Reading a minibinder's interface with a Halovivax DNA methyltransferase

The binder covers a largely helical surface of a DNA methyltransferase from Halovivax, where acidic side chains lie among aromatic and small nonpolar ones, with loops at the edges.

The target sequence is: METVFSAPARPDEPLPEWTDGTDPRSSPEVVRHFLERHSGPGDVVLDPFAGFGTTLVVAESMDREAWGVEYDGERAEYVRERVDHPERVRQGDARSLGGLDLPTADCAFTSPPYTVEGATDDPFQNYGGESAYEHYLANVDWVAAGLADLLAADGTLVMQVSNLVHDGRTTTLAWDVADVVRDHLRFEREVVIRWEDGPKYGYDHAYGLVFSNED

The starting binder is: MRRRTRLELFQEEMEKARELLKEFEKTNPEDAEFLREFLEEFEELASGNLSDEEFEELYIAIKAVVRIFKRRR

Structure prediction before any mutation:
Amino acid sequence: METVFSAPARPDEPLPEWTDGTDPRSSPEVVRHFLERHSGPGDVVLDPFAGFGTTLVVAESMDREAWGVEYDGERAEYVRERVDHPERVRQGDARSLGGLDLPTADCAFTSPPYTVEGATDDPFQNYGGESAYEHYLANVDWVAAGLADLLAADGTLVMQVSNLVHDGRTTTLAWDVADVVRDHLRFEREVVIRWEDGPKYGYDHAYGLVFSNED
Amino acid sequence: MRRRTRLELFQEEMEKARELLKEFEKTNPEDAEFLREFLEEFEELASGNLSDEEFEELYIAIKAVVRIFKRRR
Repeated sequence: METVFSAPARPDEPLPEWTDGTDPRSSPEVVRHFLERHSGPGDVVLDPFAGFGTTLVVAESMDREAWGVEYDGERAEYVRERVDHPERVRQGDARSLGGLDLPTADCAFTSPPYTVEGATDDPFQNYGGESAYEHYLANVDWVAAGLADLLAADGTLVMQVSNLVHDGRTTTLAWDVADVVRDHLRFEREVVIRWEDGPKYGYDHAYGLVFSNED
Repeated sequence: MRRRTRLELFQEEMEKARELLKEFEKTNPEDAEFLREFLEEFEELASGNLSDEEFEELYIAIKAVVRIFKRRR
């Protein structure tokens, strides 16, 4: 099985004008690549960080039953306008998946919101360091615990995550995310996604981190 | 192997923090004092009746504390 493939980092479809100009979306090509390999028609696909809805739109185009969670009300409404089944888009917090009346998922595909080392809102800053990054990772850890409860036996989670370069510093975000998620789900492999359309976040590639649920 | 309960997940993190506390007591008493204070607060909060949201916040807090102190050793 190949553990490297190439795809565009950037969707062709423009974002709505009300957005802040940043584009955190996965490309449809990446989502399709992983859903082809980890799900079949009729399967339930979940995106706990739905964002602008690319995973849901692609999943529906592939005859999967797509469900998404998005915290931001404007984004959630935007996603509902794009999908065939808007009732399957939940406005809510990915940390509280159990309270959102979601079905058991056969597959989850998501790209979590990114952060960098050195973010400054942190109750622990008296320890002489920036610890908002560690709080971020603790939140990802908890989301993974909720996903483990929601995925079917042998269900698959794929997380698209890259390492980041910001202000000349490298944050090993993908590796750190893999480390916290594997406490709840079995890490299977990383798949390298080489960007065809130039670097994103200072990296010419990202990872699809593949996890399976325990029996 | 059965999935760990919420309480089991919390207690596992508390045990990691207690092991770190033993280490910091030998190497950095100021950090040990902070860690001890966090653990005392976490134990007190966990002994009450917590809503699901309150438990989530507590778990995230202990997990973050463990990660912070592991980085500092």

The structures here are predicted, and every verdict on binding is computed from them rather than measured. The binder has 73 residues and meets the target mainly through its third helix and its N-terminal end; any residue numbered above 73 is the target's. Each mutant is built on the best design so far, the incumbent, and compared with it.

Is the R3→Q mutant a better binder than the starting design? No, it is predicted to be poorer. In the binder's N-terminal loop, R3 forms a salt bridge with target D149 and hydrogen bonds with N213 and the backbone of A148. The mutant cannot be placed reliably, but glutamine has no charge to offer D149, which may explain the loss.

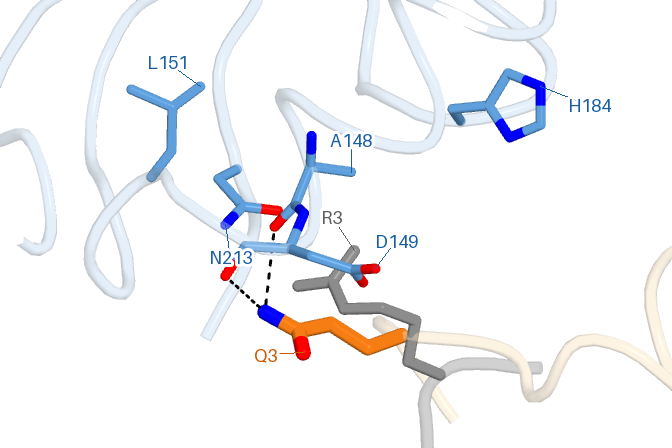
R3→Q near target A148, D149 and N213, with the old side chain gray, the new one orange and target residues blue. In every panel, a dashed line is a polar contact in that particular model; the description keeps to bonds found in a majority of the models.

If R4→H + Y59→F were made, would binding suffer? Yes, it is expected to. Loop residue R4 hydrogen-bonds to the backbone of target D183, while Y59, in helix 3, hydrogen-bonds to D141 and rests against W142. Histidine is shorter than arginine and phenylalanine lacks the hydroxyl, so either bond could be lost; the mutant's position is too uncertain to tell.

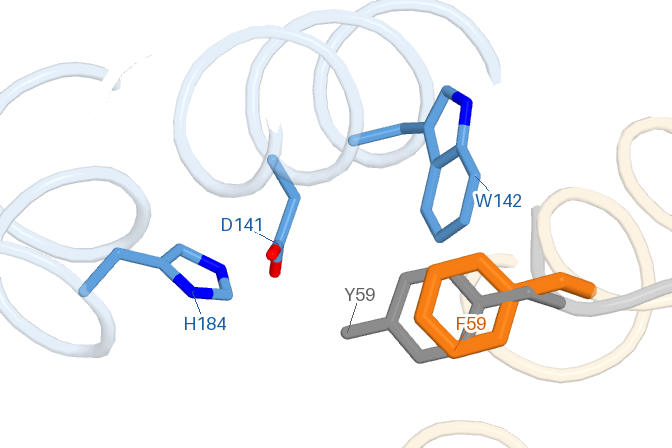
Y59→F beside target D141, W142 and H184.

Does A61→D weaken or strengthen the association? It strengthens it in the prediction. A61, in helix 3, has no consistent contact with the target, and the aspartate only grazes H135. Meanwhile binder F38 and V65 leave target F124. These contacts do not explain the gain, but D61 is carried forward.

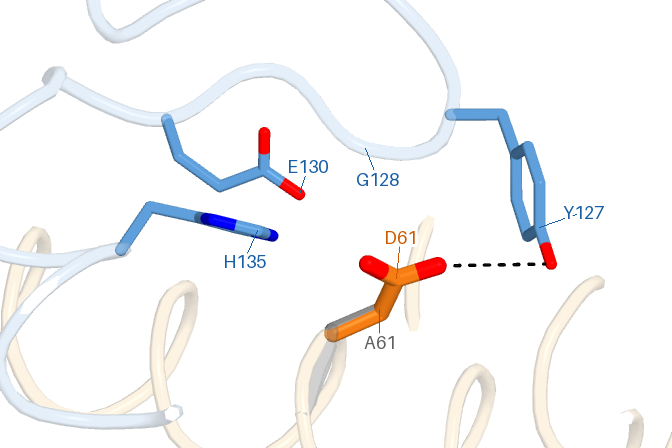
A61→D near target Y127, E130 and H135.

Were the binder to carry R3→M + F69→V, how would it fare? Likely far worse than the incumbent, with no dependable binding position. F69, in helix 3, has no regular target contact in the incumbent, whereas R3 pairs with D149. A second uncharged residue at position 3 thus accompanies a loss, although shrinking F69 could also contribute.

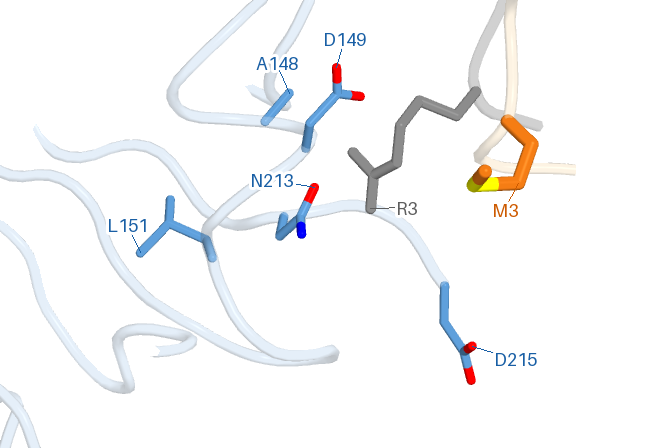
R3→M near target A148, D149 and N213.

Would R6→W + F38→I give us a better binder? No, a far poorer one is predicted. R6, in helix 1, only brushes target W142, and F38, in helix 2, no longer holds the target. The mutant has no trustworthy placement. A bulky indole might crowd the interface, or isoleucine might unsettle the fold, but we cannot separate the two.

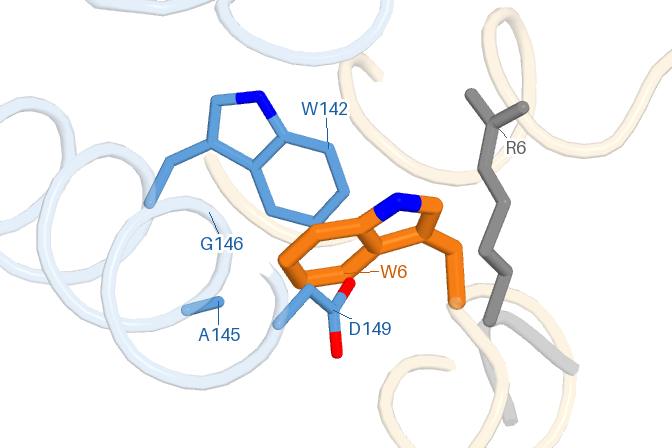
R6→W near target W142, A145 and D149, with the mutant laid onto the earlier design's pose.

With L9→Y + I68→V, would binding suffer? Yes, the modelled binding declines. In helix 1, position 9 trades target H184 for W142 and A145; in helix 3, V68 keeps E134 and adds S131. However, the binder shifts, R3 loses A148 and F55 loses W142. The larger tyrosine may be displacing existing contacts.

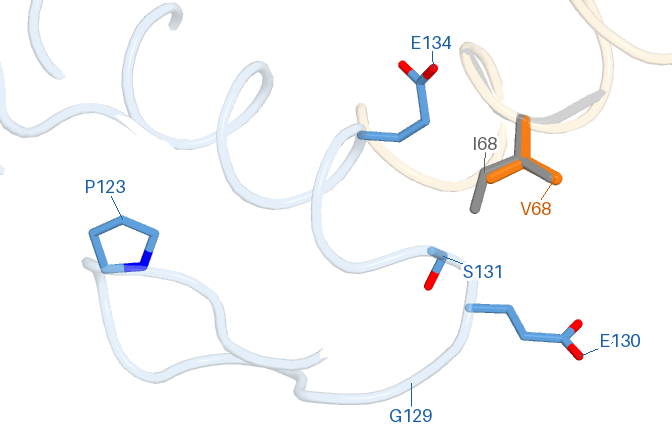
I68→V near target S131 and E134.

Does R6→A + R72→Q weaken or strengthen the association? It is computed to weaken it. A6 sits against target W142, which R6 only skimmed, and position 72, late in helix 3, stays clear of the target. Binder L9 gains W142 and Y59 leans on D141, but F55 loses W142 and E56 loses its hydrogen bond to S96. Those losses may outweigh the gains.

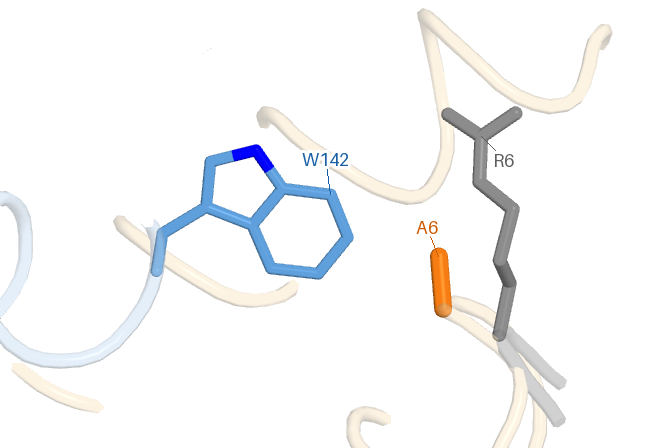
R6→A beside target W142.

How would a binder carrying F55→L fare? Likely worse than the incumbent. F55, in helix 3, lies against target W142, and the smaller leucine does not keep that contact. The E56 bond to S96 and the I60 contact with A138 also go, despite a new salt bridge from R6 to D149. The broad phenyl ring seems better suited to the tryptophan.

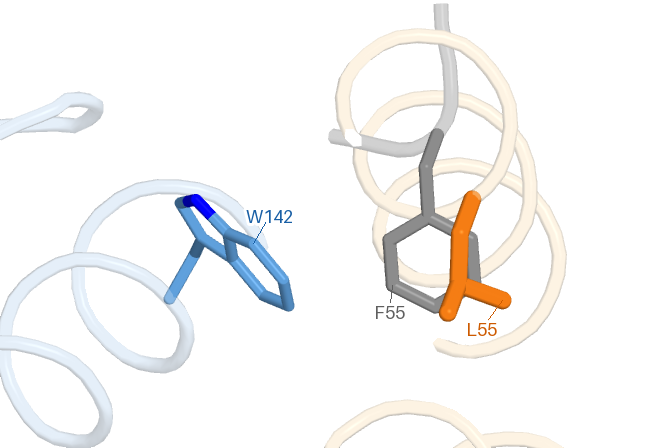
F55→L beside target W142.

Is F34→W + I60→Q an improvement on the incumbent? No, predicted binding is far poorer, and the mutant cannot be positioned with confidence. F34, in helix 2, has no lasting target contact, but I60, in helix 3, nestles among A138, N139 and W142. A polar amide in that snug spot is the natural suspect, though the added tryptophan may share the blame.

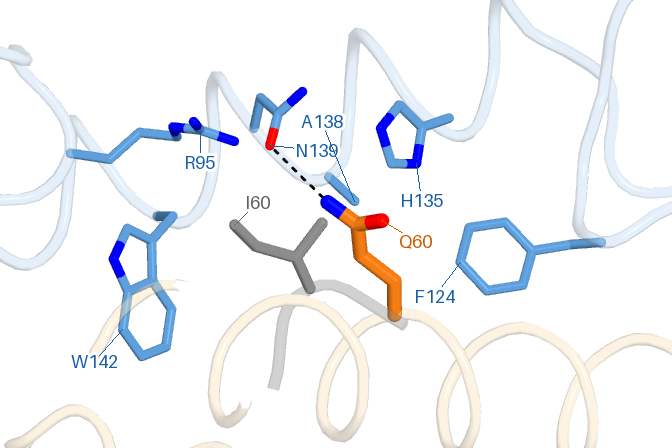
I60→Q among target A138, N139 and W142.

If we made F38→L + E41→I, would binding suffer? Yes, according to the prediction. Both positions lie in helix 2, and neither engages the target consistently before or after, so the contacts leave this result unexplained.

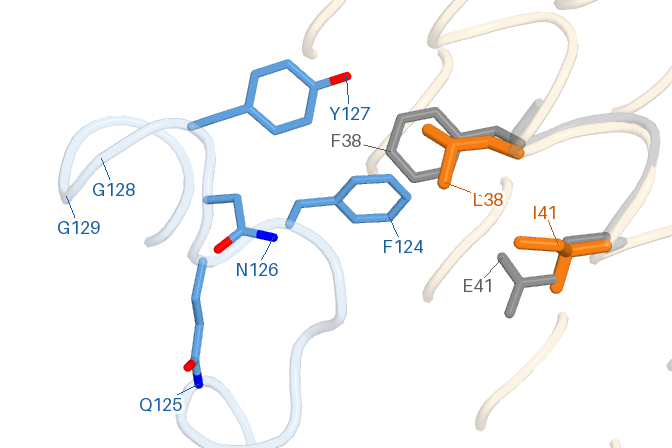
F38→L + E41→I near target F124, N126 and Y127.

Does F55→Y weaken or strengthen the association? It weakens it in the model. Tyrosine keeps the ring yet loses the contact with target W142, while binder E56 switches its hydrogen bond from S96 to W142. Being aromatic is apparently not enough; the hydroxyl may fit poorly here.

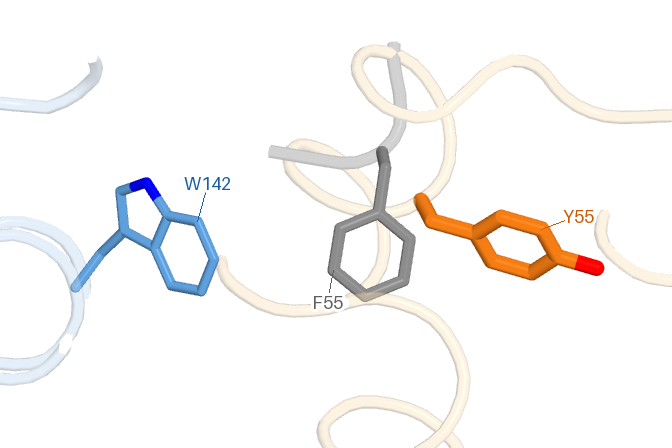
F55→Y beside target W142.

And were the binder to carry F55→M, how would it do? Likely worse than the incumbent. The flexible methionine also lets go of W142, and E56 again loses S96, although binder R67 picks up V180. Leucine, tyrosine and methionine share both losses, suggesting that phenylalanine's particular shape holds this end of the helix in place.

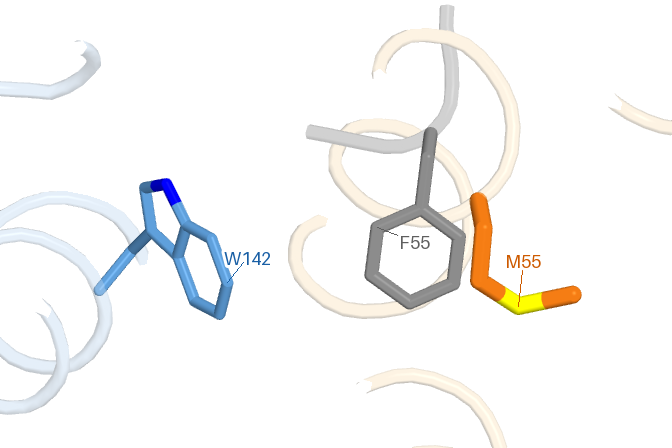
F55→M beside target W142.

Is E56→M + R71→K a better binder than the incumbent? Yes, it is predicted to be far better, and both helix 3 replacements are carried forward. M56 gives up the hydrogen bond to target S96 but lies against R95 as well as W142, plausibly matching the arginine's hydrocarbon stem and the indole. K71 keeps the salt bridge to E134 and adds one to E117. Elsewhere, R6 gains A145 and D149 and Y59 settles against D141, while R4 loses the D183 backbone. Neither replacement can claim the gain alone.

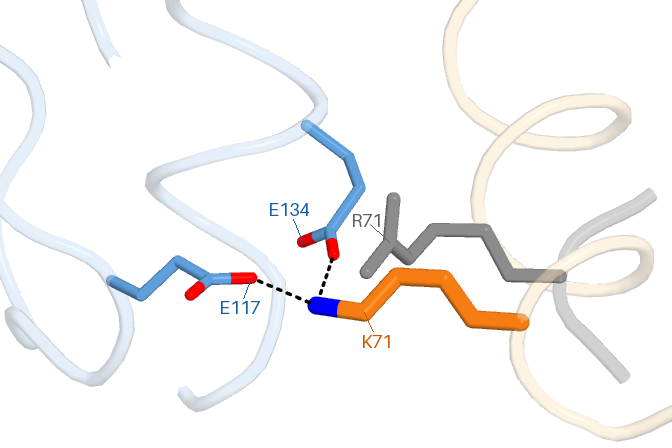
R71→K with target E117 and E134.

If L9→M + R67→L were made, would binding suffer? No, it is expected to improve, and this mutant becomes the incumbent. L9 only just reaches target D183 and H184, whereas M9 lies against W142 and A145, perhaps fitting more easily than the rigid tyrosine did. In helix 3, L67 gives up arginine's salt bridge to D179 but retains E134 and L137, a natural nonpolar partner. R6 loses A145 and D149, while R3 draws against D149 and R4 hydrogen-bonds to H184 and the D183 backbone. Again the credit belongs to the pair.

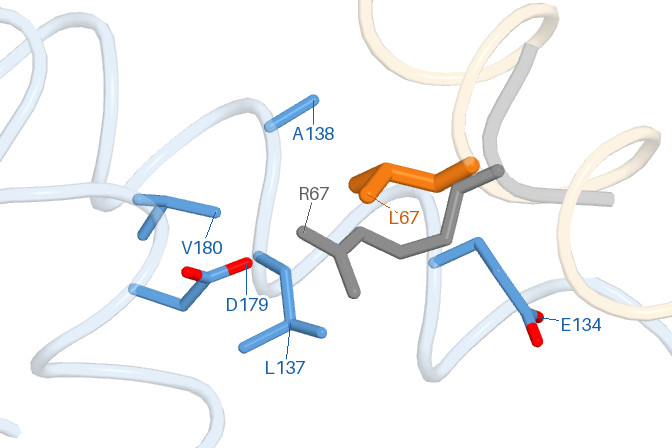
R67→L near target E134, L137 and D179.

Does I68→V on its own weaken or strengthen the association? It is predicted to do neither, so I68 stays. The shorter valine loses target S131 but keeps E134. This points toward L9→Y as the trouble in the earlier pairing, although the incumbent has since changed.

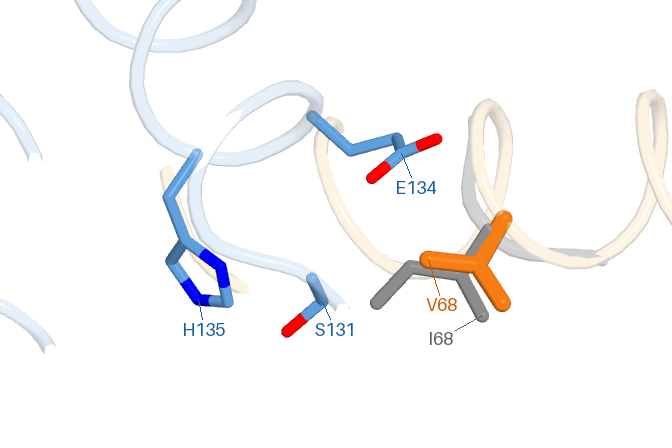
I68→V near target S131, E134 and H135.

How would the binder fare with M56→E + A64→G? Likely worse than the incumbent. Glutamate keeps target W142 but loses R95, despite their opposite charges. Glycine, in helix 3, loses alanine's contact with H135 and merely skims E134 and A138; it also tends to destabilize helices. The result fits a preference for M56 without proving it.

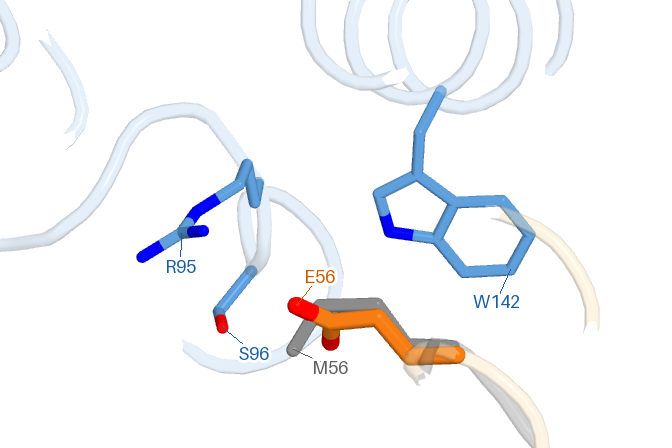
M56→E near target R95, S96 and W142.

Does Y59→N make a better binder? No, the two are on par in the prediction, and Y59 is retained. Asparagine still touches target W142 but loses the hydrogen bond and close contact with D141. F55 leaves W142 and R3 loosens against D149, while R6 regains A145 and D149 and binder E13 no longer sits near the like-charged D183. These changes may offset one another.

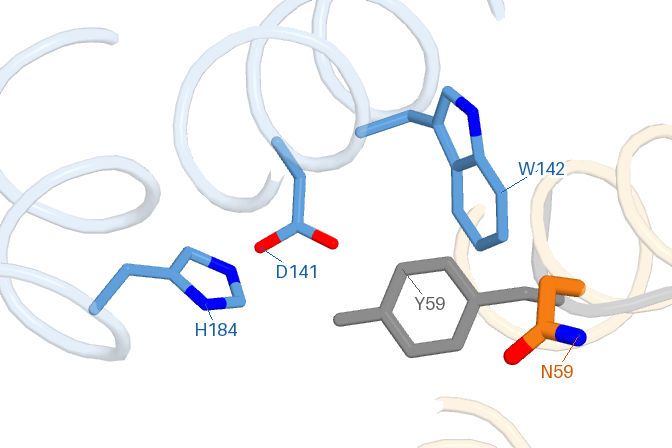
Y59→N beside target D141, W142 and H184.

If A64→Q were made, would binding suffer? No, it is expected to hold steady, and A64 stays. Glutamine keeps target H135, reaches E134, and hydrogen-bonds to both the side chain and backbone of S131. The extra bonds bring no clear gain, perhaps because ordering a flexible side chain and stripping its water cost as much as they return.

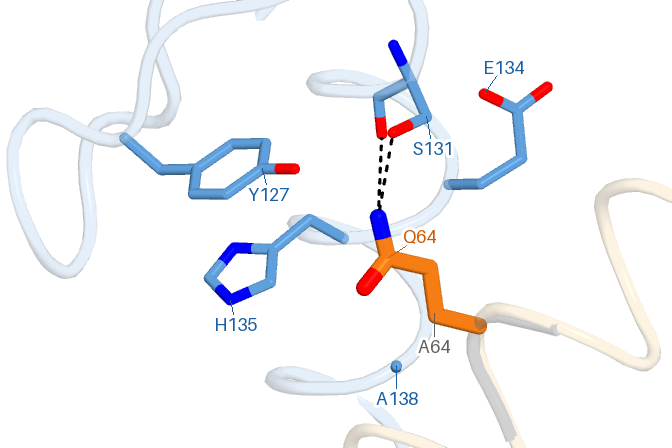
A64→Q near target S131, E134 and H135.

The best design overall carries L9→M + E56→M + A61→D + R67→L + R71→K. It has a confidently modelled interface and is predicted to bind far better than the starting binder.

Its sequence is: MRRRTRLEMFQEEMEKARELLKEFEKTNPEDAEFLREFLEEFEELASGNLSDEEFMELYIDIKAVVLIFKKRR

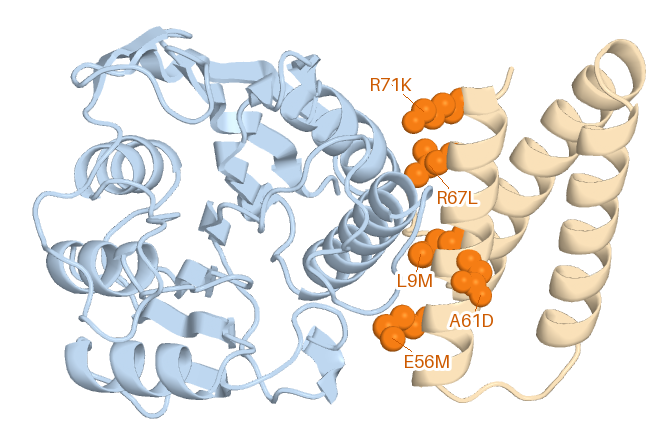
The final complex, with the target pale blue, the binder pale orange and side chains that differ from the start as orange spheres.

What, then, does this target want? The predictions favor a largely nonpolar cluster around its W142, supplied by binder M9, F55, M56, Y59 and I60, with L67 farther along against L137. They favor positive side chains facing its acids: R3 at D149, K63 at D141 and D183, K16 at D183, and K71 at E117 and E134, with R4 adding hydrogen bonds. K16 and K63 are never varied, and several other preferences rest on paired replacements. Aspartate is favored over alanine at position 61, for no evident reason. There is latitude for asparagine at 59, glutamine at 64 and valine at 68.

The predictions argue against removing the charge at position 3 or replacing F55 with leucine, tyrosine or methionine. More tentatively, they disfavor bulky aromatics at 6 and 9, a polar residue at 60 and glycine at 64. They also warn against treating helix 2 as free to change, since every mutant that alters it is predicted to lose ground.